Client: The target is a PDZ domain of mouse syntenin-1: TVTMHKDSSGHVGFIFKSGKITSIVKDSSAARNGLLTDHHICEINGQNVIGLKDAQIADILSTAGTVVTITIMPT

The starting nanobody is: EVQLLESGGGEVQPGGSLRLSCAASGFTVSSGYMSWYRQAPGKQREWVSIILVGGSTEYAESVKGRFTISRDNAKNTLYLQMSSLRAEDTAVYYCARGLGNPYSTDEELMEYWGQGTLVTVKP

The two are predicted to dock like this:
């Protein structure tokens, strides 16, 4: 479980595809809080996102508040 | 109206260089994240590079060290500088704009696409 804060652009600082975190943005909240690449996103602020399309995951993150907690699992 | 228009494609010898341009209208290139994709004959379109709102960049492993993505906010244009080109780089190259959180290289999350520009690296 990793808790992050959105920056002024509204991002916590990772890139994803197919539900998997592929890159961590340098000097971001994701980097400071230890978000890991090659992990699947399982929950966002307690909401199960396993099996959702990437557009659904992105919508959940976009509508979340400034504090974003993500549960991840190794691929 | 949002439009993306690629240019700069052409024929080049192996080891050569090209710079692709993607002129944007209807939005500012720094207001969303921008990506390049390419589609080789007979293959699925693949992600090449991304530049994020804050200016950070990432590249597919196959092009890392050879390609550089950049943008010029004054000209509202995205660029892809390609060097050390190989035959496998032959493809139609597309620029695309994504919005939303988080950043993604999933082409289904790209809201706007250019028409593509052909790069041919002669064998």
């Amino acid at each position: 479980t990793v808790t992050m804060h959105k920056d002024s652009s509204g991002h916590v600082g990772f890139i994803f595809k197919s539900g998997k975190i592929t890159s961590i943005v340098k000097d971001s909240s994701a980097a400071r809080n230890g978000l890991l690449t090659d992990h699947h996103i399982c929950e966002i602020n307690g909401q199960n996102v396993i099996g959702l399309k990437d557009a659904q995951i992105a919508d959940i993150l976009s509508t979340a508040g400034t504090v974003v907690t993500i549960t991840i699992m190794p691929t | 109206e949002v439009q993306l228009l690629e240019s700069g494609g052409g024929e080049v010898q192996p080891g050569g260089s090209l710079r692709l341009s993607c002129a944007a209208s209807g939005f500012t290139v720094s207001s969303g994240y921008m990506s390049w994709y390419r589609q080789a004959p007979g293959k699925q379109r693949e992600w090449v590079s991304i530049i994020l709102v804050g200016g950070s960049t990432e590249y597919a492993e196959s092009v890392k060290g050879r390609f550089t993505i950049s943008r010029d906010n004054a000209k509202n244009t995205l660029y892809l500088q390609m060097s050390s080109l190989r035959a496998e780089d032959t493809a139609v190259y597309y620029c695309a704009r994504g919005l939303g959180n988080p950043y993604s290289t999933d082409e289904e999350l790209m809201e706007y696409w250019g028409q593509g520009t052909l790069v041919t690296v002669k064998p």

Where do they meet?

Consultant: The binder's CDR3 runs along target strand residues F14 to F16, with Y103, S104 and T105 hydrogen-bonding to their backbone. It also reaches target loop residue H11 and the target helix spanning D54 to S62, while CDR2 covers target I15. Nothing here is measured: structures and binding effects are all model predictions.

Numbering is sequential along each chain, without an antibody scheme, and residues are the binder's unless marked as the target's. Each candidate is built on the best design so far, the template.

Client: Is the binder weaker or stronger with G100E+N101F+L109I?

Consultant: Weaker, by prediction, with no reliable placement. In the template, G100 hydrogen-bonds to target H11, N101 to target G10 and S62, and L109 rests on the helix. Larger side chains at 100 and 101 may disturb those bonds.

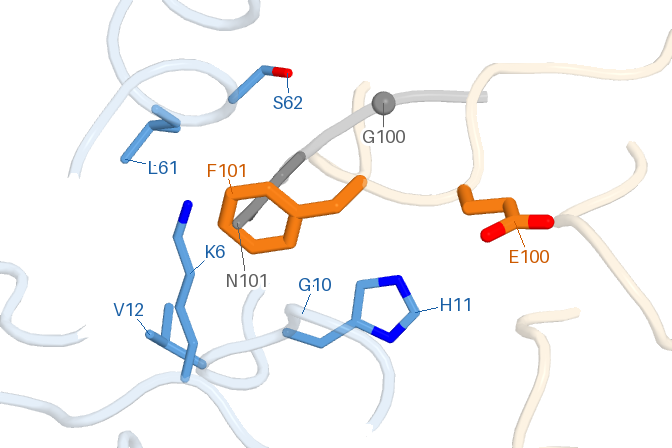
N101F and G100E near target G10, H11 and S62, with old side chains gray, new ones orange and target residues blue. Dashes in these pictures mark polar contacts in a single prediction; the discussion ignores those that don't recur across predictions.

Client: How would you categorise L52N+P102L+Y103F: affinity-enhancing, reducing or neutral?

Consultant: Affinity-reducing in the model, and the pose is uncertain. L52 and Y103 originally cover target I15 and V25, while P102 sits between strand and helix. Polar asparagine may suit that greasy patch poorly.

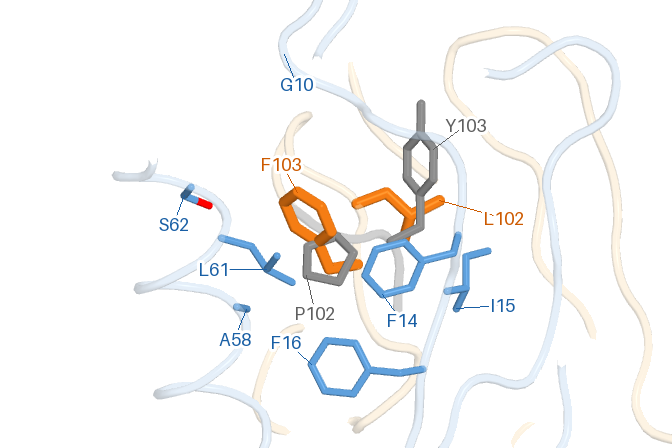
Y103F and P102L among target F14, I15, F16 and L61.

Client: Up, down or flat: binding after E58H+G100Y+P102A?

Consultant: Up, as predicted by the model, so this becomes the template. H58 keeps contact with target I15 but drops the hydrogen bond to target S23. Y100 gains target A58, and A102 keeps target A58 and L61 while leaving F14 and F16. N101 loses its bond to target G10. Replacing proline may let the loop settle better, but no substitution is isolated.

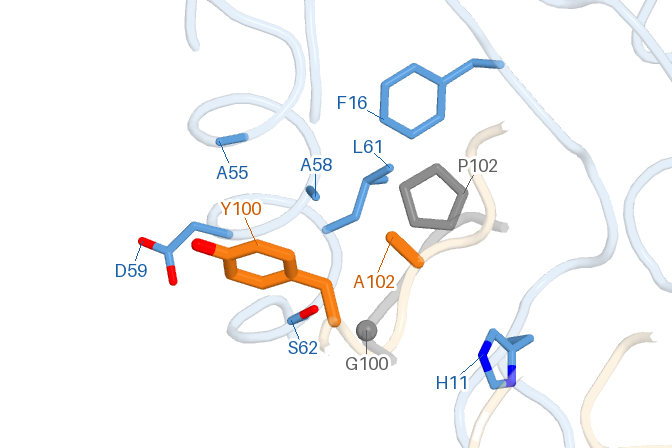
P102A and G100Y beside target F16, A58 and L61.

Client: Weaker or stronger with N101D+T105D+L109I?

Consultant: Much weaker, the model says, with no dependable pose. In the template, N101 bonds to target H11 and S62, and T105 to target F16. D106 already lies near acidic target D54, so more negative charge may be unwelcome.

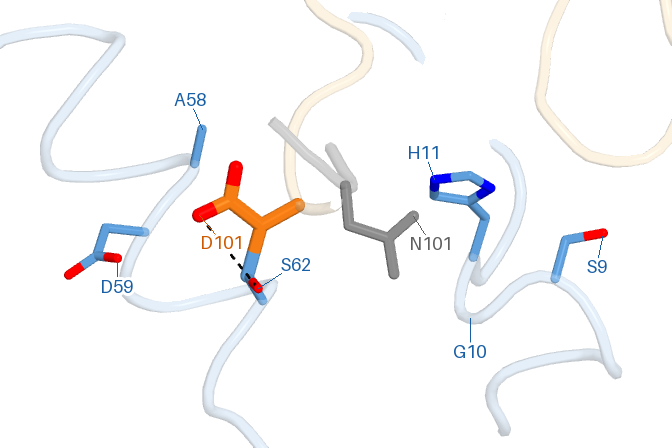
N101D near target H11, D59 and S62.

Client: Which affinity category fits N101A+Y103S+S104F?

Consultant: Strongly reducing, by prediction, and placement is unresolved. Serine removes the Y103 ring that lies against target H11 and I15, and phenylalanine removes the S104 hydroxyl that bonds to target F16's backbone. Either loss could matter.

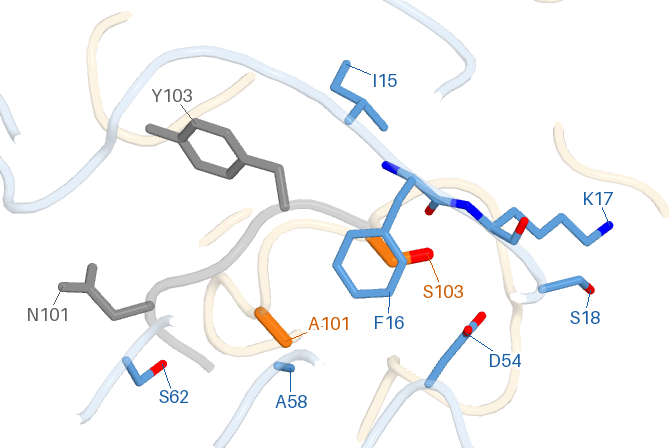
Y103S and N101A, laid onto the template's pose, near target I15, F16 and S62.

Client: Does binding go up, down or stay flat with Y100M+Y103F?

Consultant: Far down in the model, with no trustworthy pose. Phenylalanine keeps the ring but cannot make Y103's side-chain hydrogen bond to target H11. That hydroxyl may matter, though Y100, which touches target A58, changes too.

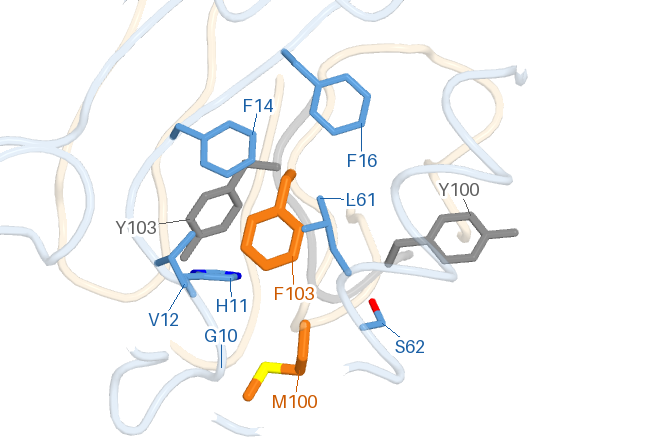
Y103F and Y100M near target H11, F14 and F16.

Client: Stronger or weaker after H58A+Y100T+N101S?

Consultant: Predicted weaker. Alanine at 58 only grazes target I15, T100 only grazes target A58, and S101 keeps target H11 but loses S62. L52 also leaves target I15. A new bond from S104 to target D54 apparently cannot repay the thinner packing.

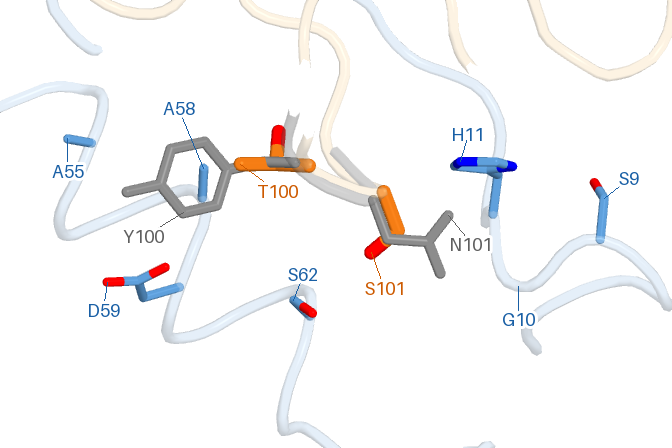
N101S and Y100T near target H11, A58 and S62.

Client: Is S56I+Y100L+S104N affinity-enhancing, reducing or neutral?

Consultant: Sharply reducing, as computed, without a settled pose. S56 only skims target V25 in the template, whereas S104 fits against target F16. Longer asparagine may misplace the hydrogen bond there.

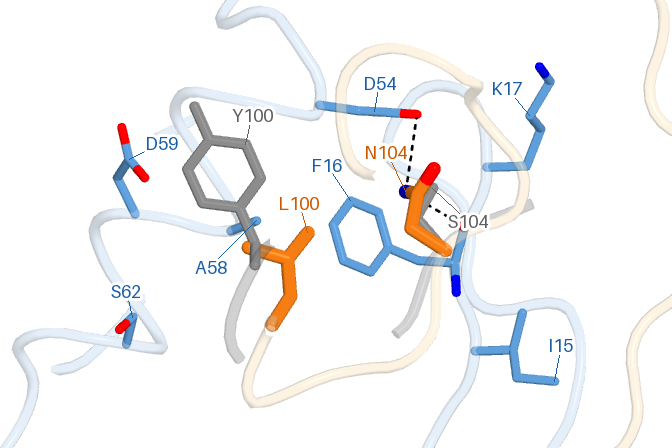
S104N and Y100L near target F16, D54 and A58.

Client: Up, down or flat for Y103S+S104Q+D106R?

Consultant: Predicted binding goes far down, and the new contacts are uncertain. Arginine removes the like-charge pairing with target D54, but any benefit may be swamped by changing Y103 and S104, which both hold the target strand.

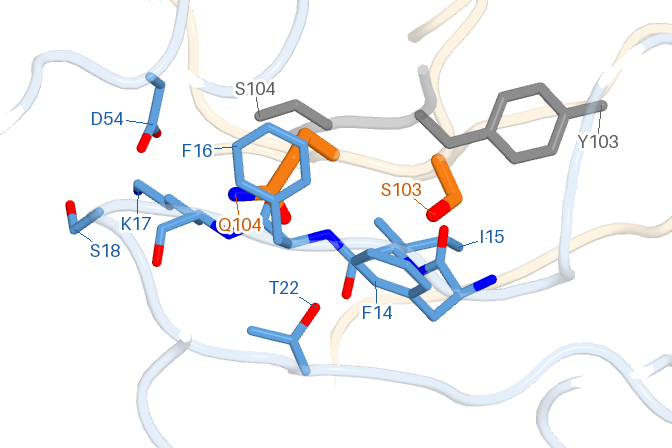
Y103S and S104Q, laid onto the template's pose, along target F14, I15 and F16.

Client: Is the candidate with Y103W+S104L weaker or stronger?

Consultant: Far weaker in the model, which cannot place it reliably. Tryptophan may be too bulky for tyrosine's place by target H11 and I15, and leucine has no hydroxyl to offer target F16.

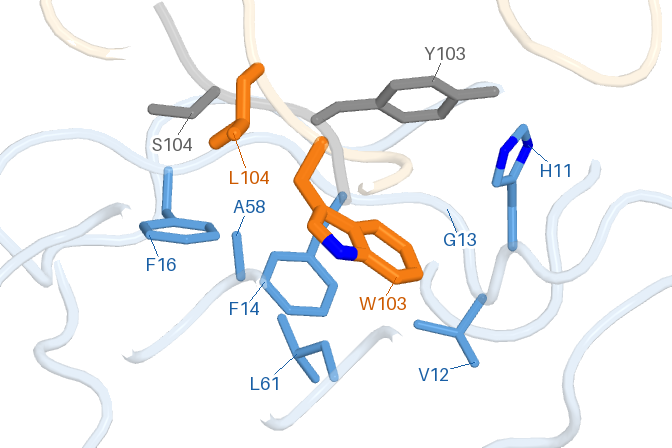
Y103W and S104L among target H11, F14 and F16.

Client: How would you categorise V53T+L99Q?

Consultant: Affinity-enhancing, by prediction, and both substitutions enter the template. V53 brushes target H11, and T53 brushes target S9 as well. Neither residue at 99 makes lasting contact. Polar side chains may suit these positions, but the contacts don't explain the gain.

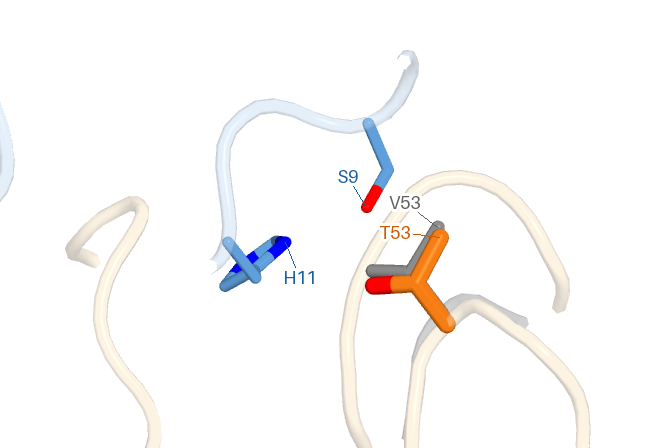
V53T beside target S9 and H11.

Client: Which way does binding move with Y103W+D106Y?

Consultant: Steeply down, as modelled, with no clear pose. Y106 removes a negative charge near target D54, but tryptophan may spoil Y103's fit against target H11, F14 and I15.

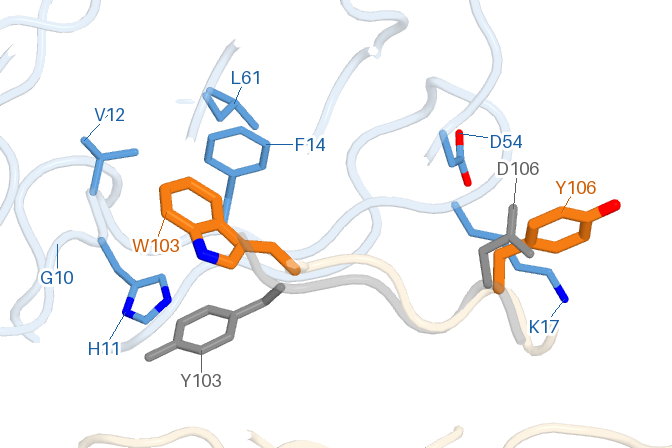
Y103W and D106Y near target H11, F14 and D54.

Client: Weaker or stronger with T53H+Y100L+L109Y?

Consultant: Much weaker, by prediction, despite added contacts. H53 meets target S9, L100's backbone bonds to target H11, and N101 and S104 gain hydrogen bonds. Position 109 shifts from target D54 and A55 to A55 and A58, while A102 trades target L61 for F16. The larger ring may displace the loop.

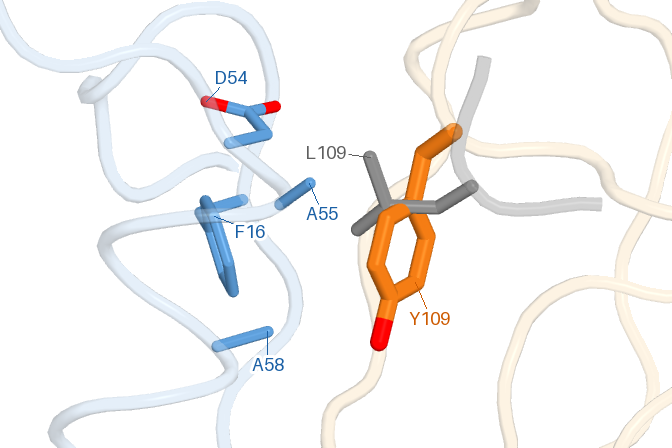
L109Y beside target D54, A55 and A58.

Client: What is the affinity category for H58E+A102P+L109M?

Consultant: Strongly reducing in the model. E58 regains its bond to target S23, P102 adds target F16 and M109 adds target A58, but Y103 loses target F14. Proline may constrain the loop at its neighbour's expense.

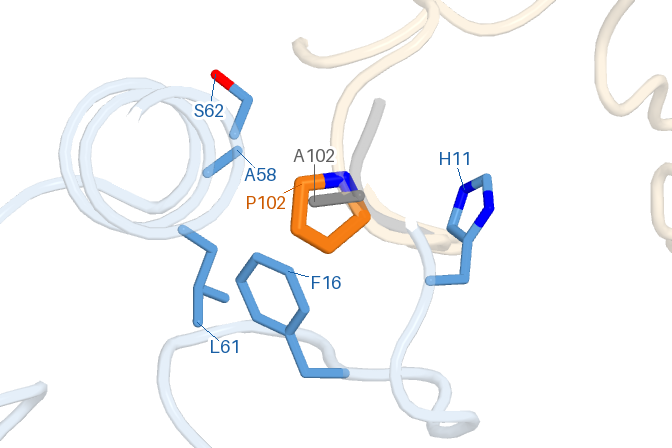
A102P among target F16, A58 and L61.

Client: Up, down or flat after H58E+Y100G+A102P?

Consultant: Far down, by prediction. This restores three starting residues. E58 bonds to target S23 but leaves I15, P102 hardly reaches target A58, and position 100 has no steady contact before or after. Y103 loses its bond to target H11 and its contact with target I15, suggesting that these residues help position it.

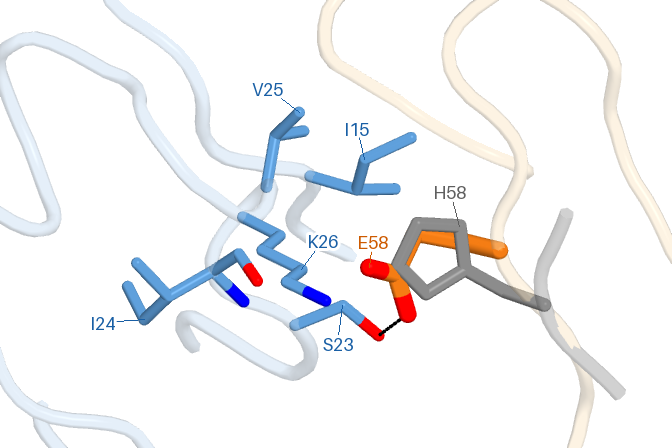
H58E near target I15, S23 and V25.

Client: Does Y100W+Y103L+S104N make it weaker or stronger?

Consultant: Far weaker, as computed, with no credible placement. Leucine lacks the ring and hydroxyl that Y103 presents to target H11, and asparagine alters the contact with target F16. Hydrophobicity alone may not suffice at 103.

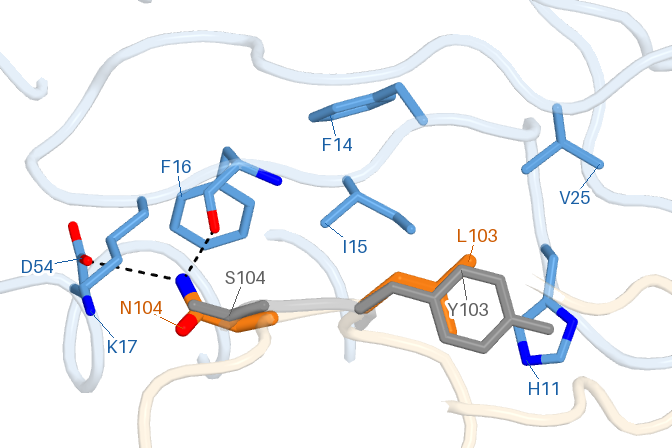
Y103L and S104N near target H11, I15 and F16.

Client: Enhancing, reducing or neutral for affinity: L52I+S104G+T105N?

Consultant: Greatly reducing, the model predicts, leaving the pose in doubt. L52 touches target I15 in the template, and S104 and T105 both bond to target F16. Glycine removes a hydroxyl and may loosen that stretch.

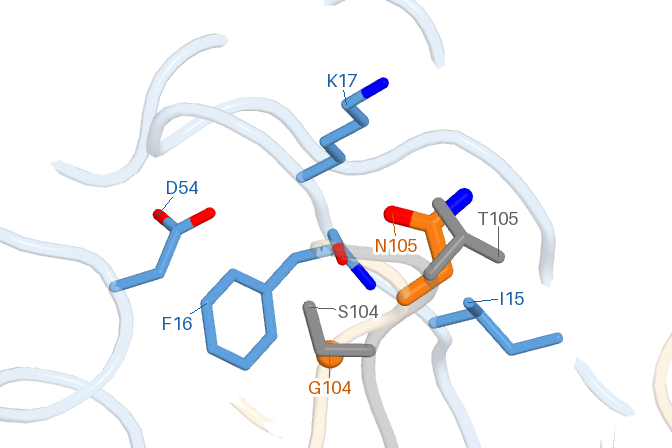
S104G and T105N, laid onto the template's pose, near target F16, K17 and D54.

Client: Does binding rise, fall or hold with L52N+A102Y?

Consultant: It falls steeply in the prediction, and no pose is convincing. Tyrosine may overfill alanine's space against target A58 and L61, while asparagine puts a polar group beside target I15.

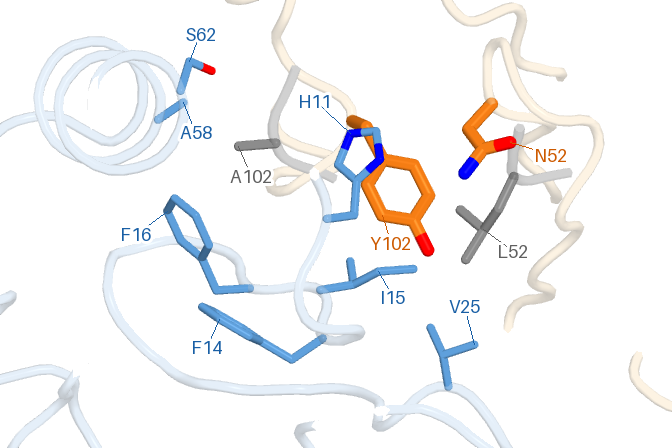
A102Y and L52N near target I15, F16 and A58.

Client: Weaker or stronger with H58D+Y103R+S104L?

Consultant: Predicted much weaker, with placement uncertain. H58 and Y103 both lean on hydrophobic target I15, where charged replacements probably fit badly, and leucine cannot make serine's side-chain bond to target F16.

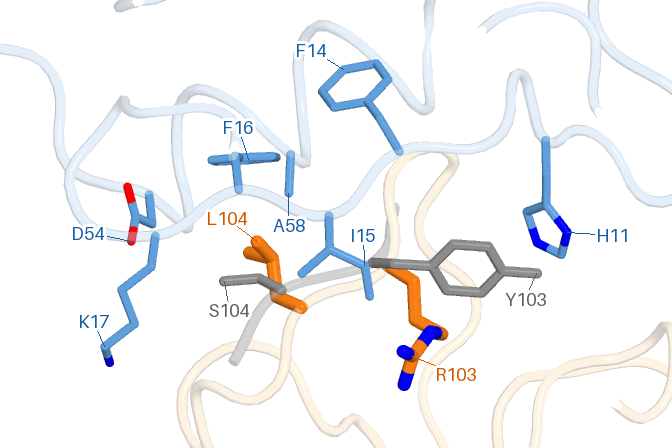
Y103R and S104L near target H11, I15 and F16.

Client: Which design comes out best?

Consultant: The one carrying V53T+E58H+L99Q+G100Y+P102A. It is predicted to bind far better than the start, with moderate confidence in its interface. Its sequence is: EVQLLESGGGEVQPGGSLRLSCAASGFTVSSGYMSWYRQAPGKQREWVSIILTGGSTHYAESVKGRFTISRDNAKNTLYLQMSSLRAEDTAVYYCARGQYNAYSTDEELMEYWGQGTLVTVKP

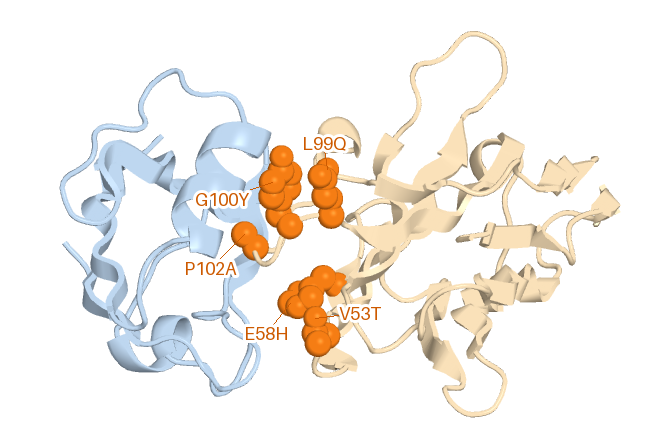
The final complex, with the target pale blue, the binder pale orange and side chains that differ from the start as orange spheres.

Client: So what does this target want from a binder?

Consultant: The predictions favor a CDR3 that pairs with target F16 through the backbone of 103 and 105. Tyrosine suits 103, covering target F14 and I15 and bonding to target H11. Serine suits 104, offering a small hydroxyl to target F16's backbone. Every candidate replacing either loses its reliable pose, though always with other substitutions present.

Against the target helix, they favor small alanine at 102 and leucine at 109, with N101 by target S62. In CDR2, L52 and H58 cover target I15. H58, Y100 and A102 earn their place as a group, and polar T53 and Q99 as a pair.

They argue against bulk or proline at 102, swapping out Y103 or S104, and adding acidic residues to CDR3. Extra contacts alone are a poor guide, since candidates can gain them and still fare far worse in the model.